# Stepwise replacements in an antibody Fv against a GIY-YIG nuclease family protein

Our target was a GIY-YIG nuclease family protein from Austwickia: MTGHVGEHPYRGFTPRAGIYSITCQRTGKTYVGCTDHLVGAMNGHRFKLANGMHPNRVMQADYDAYGDTAFDYSIHDEIAAEEYADTSIADLDALRDLWVDQLGLDEGRTY

The starting antibody Fv, numbered sequentially along each chain, was: VH: EVQLVESGGGLVQPGGSLRLSCAASGFTISFYTTHWVRQAPGKGLEWVAYIGLFDGRIDYADSVKGRFTISADTSKNTAYLQMNSLRAEDTAVYYCARSDPRDFDFPPSYFDYWGQGTLVTVSS VL: DIQMTQSPSSLSASVGDRVTITCRASQDIRNYLAWYQQKPGKAPKLLIYSASSLYSGVPSRFSGSGSGTDFTLTISSLQPEDFATYYCQQYRYKPSTFGQGTKVEIK

Predicted starting complex, target first:
């Protein structure tokens, strides 16, 4: 994104909260996230990977080796932001942990 | 060397407008979150707004929502705070601050670099 | 909003003293807690992040501890340049909030 960002006084969409994952199809490693802004979180990962600046060094190395097309982004649970207003961050953390278990992830298969 | 330099503060009447600038150097603002944090004279710190260019996130404190707009110009490596409908309680030193969000899920974070601040006085 | 309560609001101490400042969150913030030092007329400076991690360039006499709701900043041997106001900040929940500050004064 270049030029002026955020100059408009209002936005046309409501962020959606939820649980997402990012899997490298070549290594099978998965990142599971929880967030109050699904599109923003996933765009953040894409942006930093594309620019070589991702804080997870293993994930960045896989991206450098296999490219963007090896990475699969999935949404697992989704809540409209106005409904999320009554859900605590602790509840989302717990839901993420349940998805890590449901996906069968251990340290060797997790980013 | 990482630096943030605020400008644009001054004296303004209630109901007036002011635009603050935060010029960044030594890093690219697109890879960090940029925040405005204010401090009323003799008081503590209050978070005001942030913009995360890398993830498209913008948010505001309830006290300024609808009146203030945060924005950025990546070609100038500069963030802005447009302040409209100013009130006496908006009188403060306004700092811009940088955060390196390592958690994409909930990007409010700690502020590793701050500018020197710019004073906004809202008074008749 | 998460309320951050610092204790004490102010204290007087001598150079060489061990100083302890506490910060309490109104709910569990795990280790998402930072400490800042602010001198009059200056911007805050980061001292500690993640409750106990010392920021680069900060003297080792500063340390942080705690998790959950109760946190402590310790200055093991107060120096003349440490007379300042100290703030804690939680950054787990929106909006990020600060404690009211603790002023450390020369005795």
């Amino acid at each position: 994104m270049t030029g002026h960002v955020g100059e408009h006084p209002y936005r046309g969409f409501t962020p959606r909260a939820g649980i997402y994952s990012i899997t490298c199809q070549r290594t099978g490693k998965t990142y599971v996230g929880c967030t109050d802004h699904l599109v923003g979180a996933m765009n953040g990962h894409r942006f930093k990977l594309a620019n070589g600046m991702h804080p997870n060094r293993v994930m960045q190395a896989d991206y450098d080796a296999y490219g963007d097309t090896a990475f699969d982004y999935s949404i697992h649970d989704e809540i409209a932001a106005e409904e999320y207003a009554d859900t605590s961050i602790a509840d989302l953390d717990a839901l993420r942990d349940l998805w890590v278990d449901q996906l069968g992830l251990d340290e060797g298969r997790t980013y | 060397e990482v630096q943030l330099v605020e400008s644009g503060g001054g004296l303004v009447q209630p109901g007036g407008s002011l635009r603050l600038s935060c010029a960044a150097s030594g890093f690219t603002i697109s890879f960090y979150t940029t925040h405005w944090v204010r401090q009323a004279p003799g008081k503590g710190l209050e978070w005001v707004a942030y913009i995360g260019l890398f993830d498209g996130r913008i948010d505001y404190a309830d006290s300024v929502k609808g009146r203030f707009t945060i924005s950025a110009d990546t070609s100038k490596n500069t963030a802005y705070l447009q302040m409209n409908s100013l009130r006496a309680e908006d009188t403060a030193v306004y700092y811009c601050a940088r955060s390196d969000p390592r958690d994409f899920d909930f990007p409010p974070s700690y502020f590793d670099y701050w500018g020197q601040g710019t004073l906004v006085t809202v008074s008749s | 909003d998460i309320q951050m309560t610092q204790s004490p609001s102010s204290l007087s101490a001598s150079v060489g003293d061990r100083v302890t400042i506490t910060c309490r969150a109104s709910q569990d913030i795990r280790n998402y807690l930072a400490w800042y030092q602010q001198k009059p007329g200056k911007a805050p400076k980061l001292l500690i992040y993640s409750a106990s991690s010392l920021y680069s360039g900060v003297p080792s006499r500063f340390s942080g501890s705690g998790s959950g709701t109760d946190f402590t900043l310790t200055i093991s041997s107060l120096q003349p340049e440490d007379f300042a106001t100290y703030y804690c900040q939680q950054y787990r929940y929106k909006p990020s909030t600060f404690g009211q500050g603790t002023k450390v004064e020369i005795k």

The structures and outcomes that follow were all predicted by computation, and none was tested at the bench.

## 1. VL position 31

The model suggested that changing VL asparagine 31 to aspartate left affinity about where it was. Neither side chain kept a steady contact with the target, so the new charge in CDR-L1 had no evident partner. The starting design remained the template.

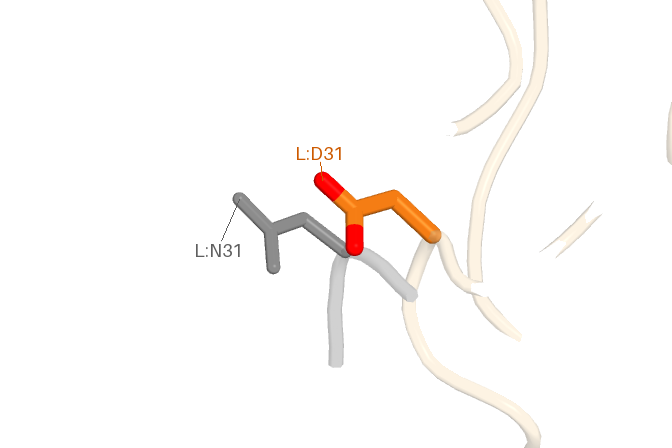
VL asparagine 31 to aspartate, with no target residue near enough to draw; close-ups show old side chains in gray, new ones in orange and target residues in blue. Only one of the repeated predictions is pictured each time, with dashes for its possible hydrogen bonds; the description keeps to bonds found in a majority of the models.

## 2. VH 105 and VL 92

Computationally, the binder carrying VH aspartate 105 to alanine and VL arginine 92 to methionine bound far less favorably than the template. It had no reliable pose.

Consider what was removed. Asp105, in CDR-H3, had hydrogen-bonded to the target's Tyr20, Tyr31 and Cys34 backbone, while Arg92, in CDR-L3, had formed a salt bridge with the target's Asp93. Neither new side chain could supply those bonds, so either loss might have been responsible.

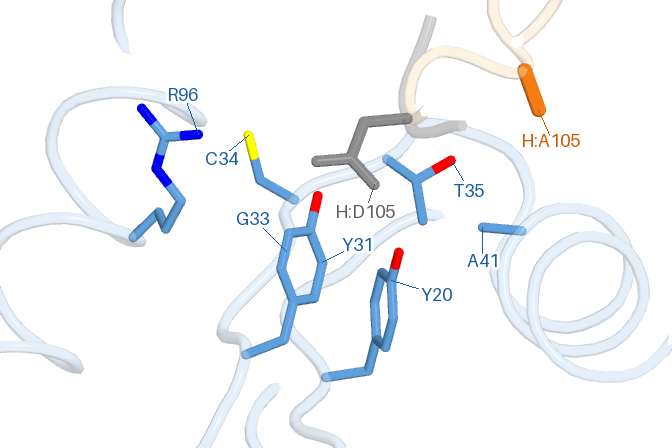
VH aspartate 105 to alanine, overlaid on the earlier pose near target Tyr20, Tyr31, Cys34 and Thr35.

## 3. VH position 30

In the VH serine 30 to phenylalanine variant, the predicted hold on the target was much weaker. Serine, in CDR-H1, had only grazed the target's Phe47. An aromatic neighbor might seem a natural partner, but the model could not place this variant with confidence, and the contacts did not tell us why.

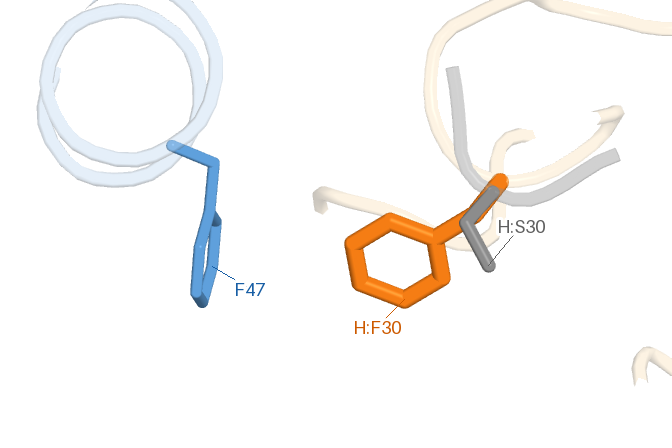
VH serine 30 to phenylalanine, beside target Phe47.

## 4. VH 104 and VL 32

Next came VH phenylalanine 104 to leucine with VL tyrosine 32 to aspartate, and predicted affinity was far higher. This became the template.

Leucine, in CDR-H3, kept the ring's packing against the target's His45, Lys48, His54 and Pro55, but no longer reached Gly44. VL position 32 had no steady contact before or after. Elsewhere, VH Arg57 gained a salt bridge to the target's Asp36, and VH Asp100 lost one to Lys48. A smaller hydrophobe may have fitted better, though we could not divide the credit between the replacements.

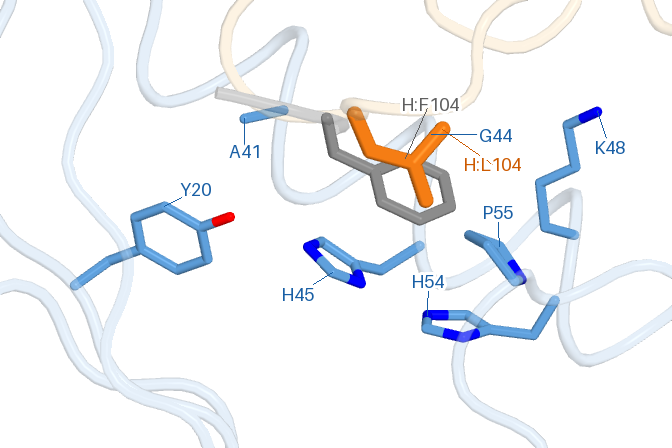
VH phenylalanine 104 to leucine, among target Gly44, His45, Lys48, His54 and Pro55.

## 5. VH 102 and VL 31

With VH arginine 102 to glutamine and VL asparagine 31 to aspartate, the binder was expected to bind about as tightly as the template. Both side chains at VH 102 merely brushed the target's Pro55, and VL 31 again had no steady partner. Charge seemed to matter little here, and neither replacement was kept.

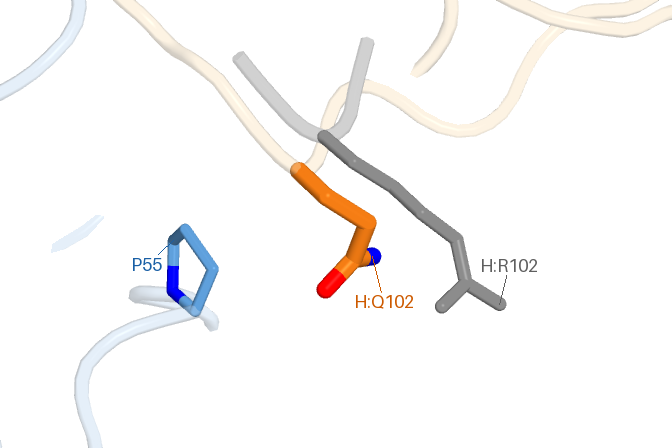
VH arginine 102 to glutamine, beside target Pro55.

## 6. VH 31, 53 and 104, and VL 30

This step combined VH phenylalanine 31 to leucine, leucine 53 to methionine and leucine 104 to methionine with VL arginine 30 to proline. The model suggested a much lower affinity.

VH Leu31 still packed against the target's Phe47 and Asn51 but lost Met53, perhaps for want of the ring's reach. VH Met104 traded the target's Lys48 for Gly44. VL Pro30 gave up a glancing contact with the target's Asp93, while VH 53 had no steady contact either way. No single cause could be picked out, and the template stood.

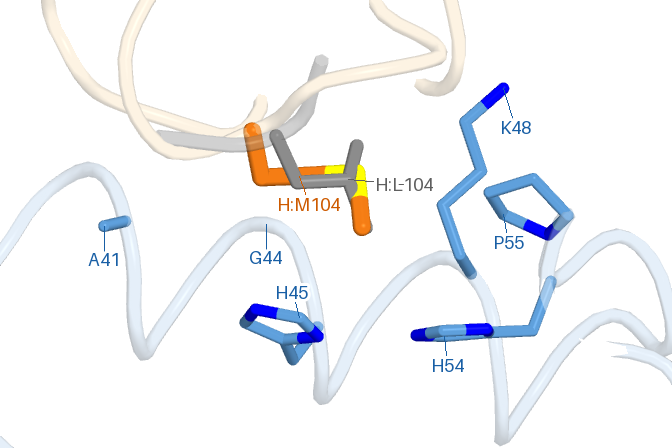
VH leucine 104 to methionine, among target Gly44, His45, Lys48, His54 and Pro55.

## 7. VH 51 and 104

Computationally, VH isoleucine 51 to asparagine with leucine 104 to tyrosine compared very unfavorably with the template. Tyrosine kept leucine's partners and added the target's Gly44, while neighboring VH Asp105 stopped packing on the target's Thr35. The ring may have crowded the site. Equally, a polar residue at VH 51, which made no steady target contact, may have unsettled CDR-H2.

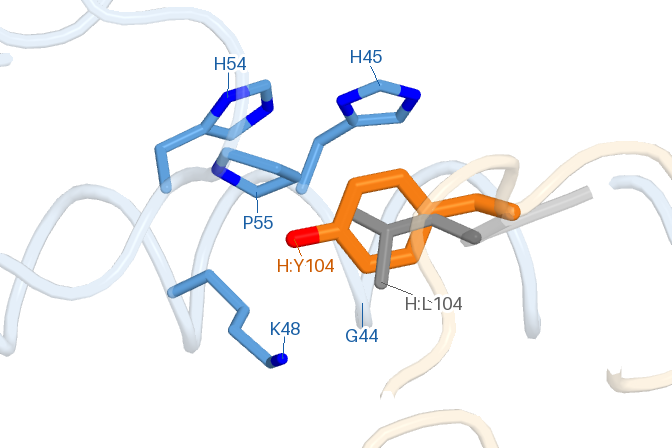
VH leucine 104 to tyrosine, among target Gly44, His45, Lys48, His54 and Pro55.

## 8. VH 57 and VL 92

In the variant with VH arginine 57 to tyrosine and VL arginine 92 to leucine, the modelled hold was far weaker. No convincing complex emerged.

Arg57, in CDR-H2, had been hydrogen-bonding to the target's Thr35, pairing with Asp36 and packing on His37. Tyrosine could not form that salt bridge, which offered one plausible explanation. But VL Arg92 had been resting on the target's Ile89, and its replacement may also have contributed.

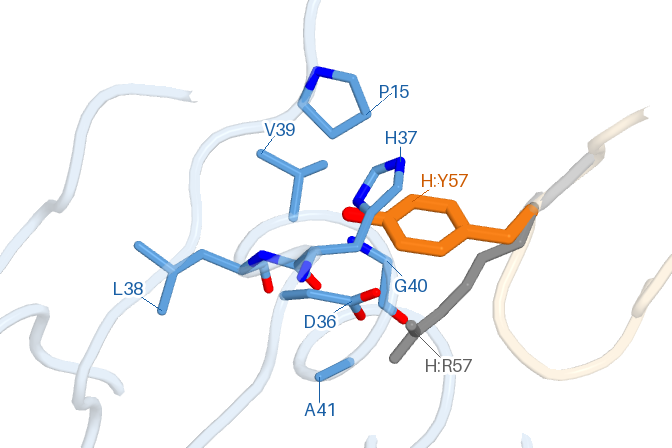
VH arginine 57 to tyrosine, overlaid on the earlier pose near target Asp36 and His37.

## 9. VH position 111

For VH phenylalanine 111 to leucine, predicted affinity was similar to the template's. This position, at the base of CDR-H3, had no steady target contact with either hydrophobic side chain. We stayed with phenylalanine.

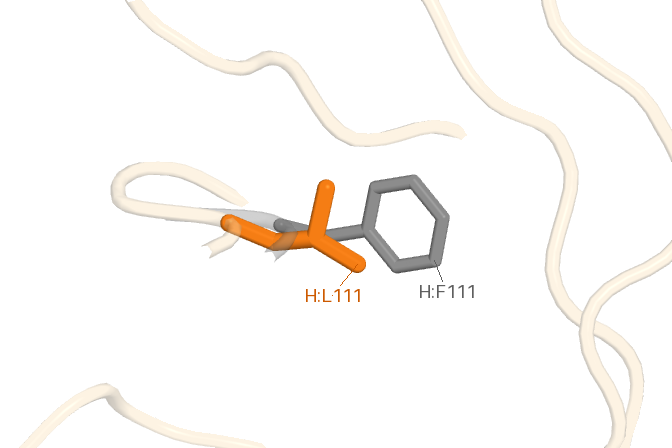
VH phenylalanine 111 to leucine, with no target residue close enough to show.

## 10. VH 31, 57 and 58, and VL 92

With VH phenylalanine 31 to valine, arginine 57 to leucine and isoleucine 58 to proline, plus VL arginine 92 to lysine, the binder was expected to bind far less tightly. Its position on the target was uncertain.

Valine offered less surface for the target's Phe47, Asn51 and Met53, and leucine had no charge for its Asp36. Proline might have distorted CDR-H2, and lysine might have sat differently on the target's Ile89. These remained possibilities, and none of the replacements was retained.

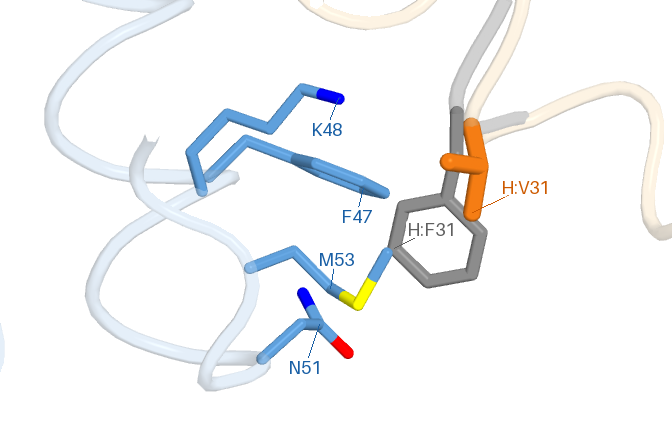
VH phenylalanine 31 to valine, overlaid on the earlier pose near target Phe47, Lys48, Asn51 and Met53.

## 11. VL position 93

The model suggested that VL tyrosine 93 to glycine raised affinity, and this variant became the template. Tyrosine had packed on the target's Ile89, which glycine scarcely reached, and VH Phe106 also lost its packing on the target's Asp36.

So a lone replacement helped while contacts were lost. Perhaps CDR-L3 benefited from less bulk or a freer backbone, but the contacts themselves did not explain the gain.

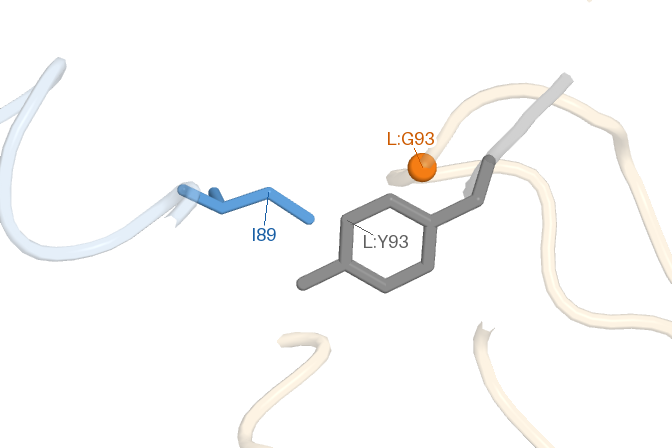
VL tyrosine 93 to glycine, beside target Ile89.

## 12. VH 54, 55, 57 and 101

Computationally, the binder carrying VH phenylalanine 54 to tyrosine, aspartate 55 to glutamate, arginine 57 to lysine and proline 101 to arginine bound far less favorably. It lacked a dependable pose.

Phe54 had lain against the target's Phe47 and Lys48, and Asp55 against Gly40, where added bulk may have been awkward. Lysine kept the charge of Arg57 without its broad hydrogen-bonding group. Arg101 added positive charge where proline had skimmed the target's Lys48 and Pro55. Any of these could have mattered.

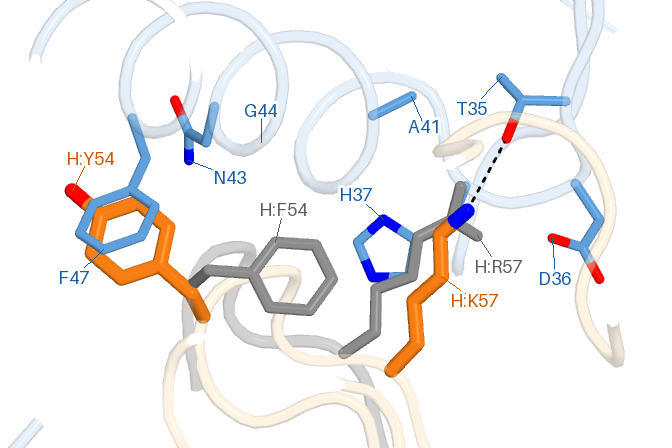
VH arginine 57 to lysine and phenylalanine 54 to tyrosine, near target Thr35, Asp36, His37, Gly44 and Phe47.

## 13. VH 30, 102 and 111, and VL 96

In the variant with VH serine 30 to phenylalanine, arginine 102 to glutamine and phenylalanine 111 to leucine, plus VL serine 96 to threonine, the predicted hold was stronger. All four replacements entered the template.

VH Phe30 now packed on the target's Phe47, while VH Phe54 left that residue and gained Gly44. VH Tyr32 picked up the target's Met53, and VH Asp100 recovered its salt bridge to Lys48. VH Gln102 only brushed the target's Pro55, and the other two replacements made no steady contact.

Remember that Phe30 alone had fared very poorly in step 3. Its effect apparently depended on the surrounding sequence, and we could not credit it with this gain.

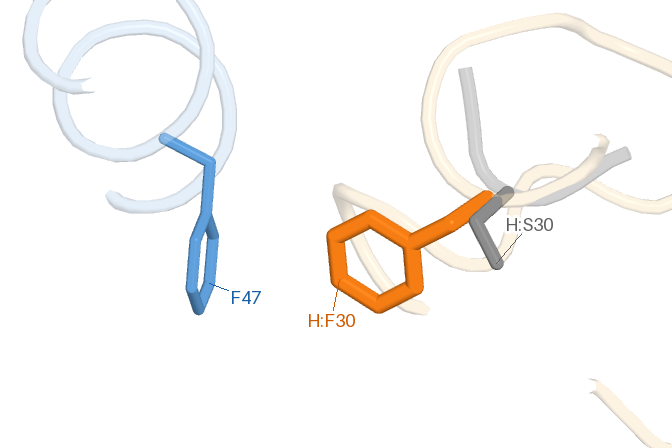
VH serine 30 to phenylalanine, next to target Phe47.

## 14. VH 31 and 105

For VH phenylalanine 31 to glutamate with aspartate 105 to leucine, predicted affinity was far below the template's. The model found no trustworthy pose. One replacement put a charge where a ring had packed on the target's Phe47 and Met53, and the other put a hydrocarbon where a carboxylate had bonded to its Tyr20 and Tyr31. Both were plausible mismatches, and neither was kept.

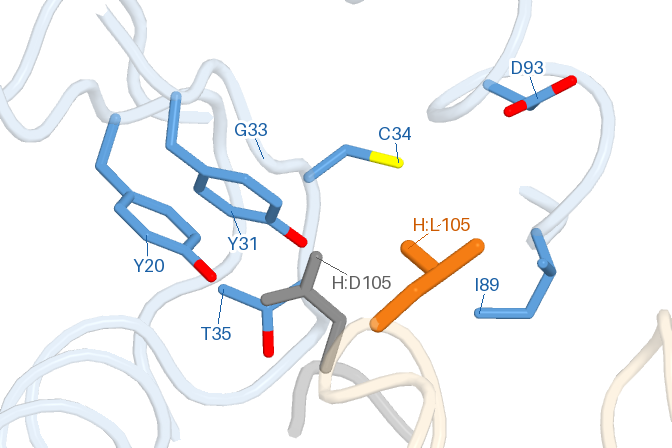
VH aspartate 105 to leucine, near target Tyr20, Tyr31, Gly33, Cys34 and Thr35.

## What the predictions favored

The best design came from step 13 and carried forward the replacements of steps 4 and 11. It had a confidently modelled interface and was predicted to bind far better than the start: VH: EVQLVESGGGLVQPGGSLRLSCAASGFTIFFYTTHWVRQAPGKGLEWVAYIGLFDGRIDYADSVKGRFTISADTSKNTAYLQMNSLRAEDTAVYYCARSDPQDLDFPPSYLDYWGQGTLVTVSS VL: DIQMTQSPSSLSASVGDRVTITCRASQDIRNDLAWYQQKPGKAPKLLIYSASSLYSGVPSRFSGSGSGTDFTLTISSLQPEDFATYYCQQYRGKPTTFGQGTKVEIK

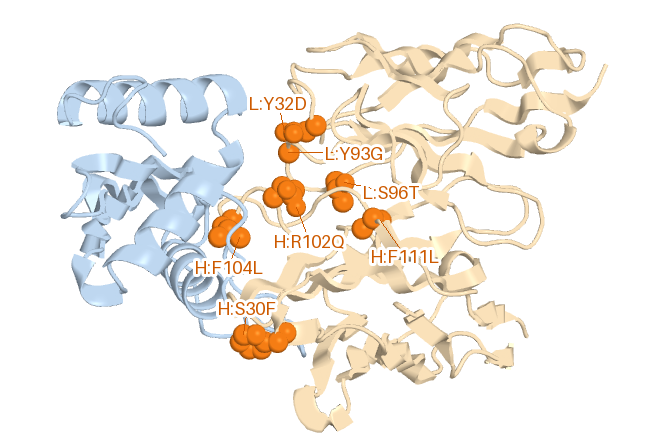
The final complex, with the target pale blue, the binder pale orange and side chains that differ from the start as orange spheres.

So what did this target want? The predictions favored aspartate at VH 105, bonding to the target's strand residues Tyr20, Tyr31 and Cys34, and arginine at VH 57, engaging Thr35, Asp36 and His37. They favored VH Phe31 against the target's Phe47, Asn51 and Met53, joined by Phe30 only in the later sequence. At VH 104, they leaned toward a compact leucine against the target's His45, Lys48, His54 and Pro55.

Complementary charges completed the modelled interface: VH Asp100 met the target's Lys48, VL Arg30 and Arg92 met its Asp93, and VL Lys94 met its Asp36. At VL 93, glycine was preferred to tyrosine.

The predictions argued against disturbing VH 31, 57 and 105 or VL 92, and against methionine or tyrosine at VH 104. Those positions were only ever changed alongside others, however, so these cautions were inferences from combinations.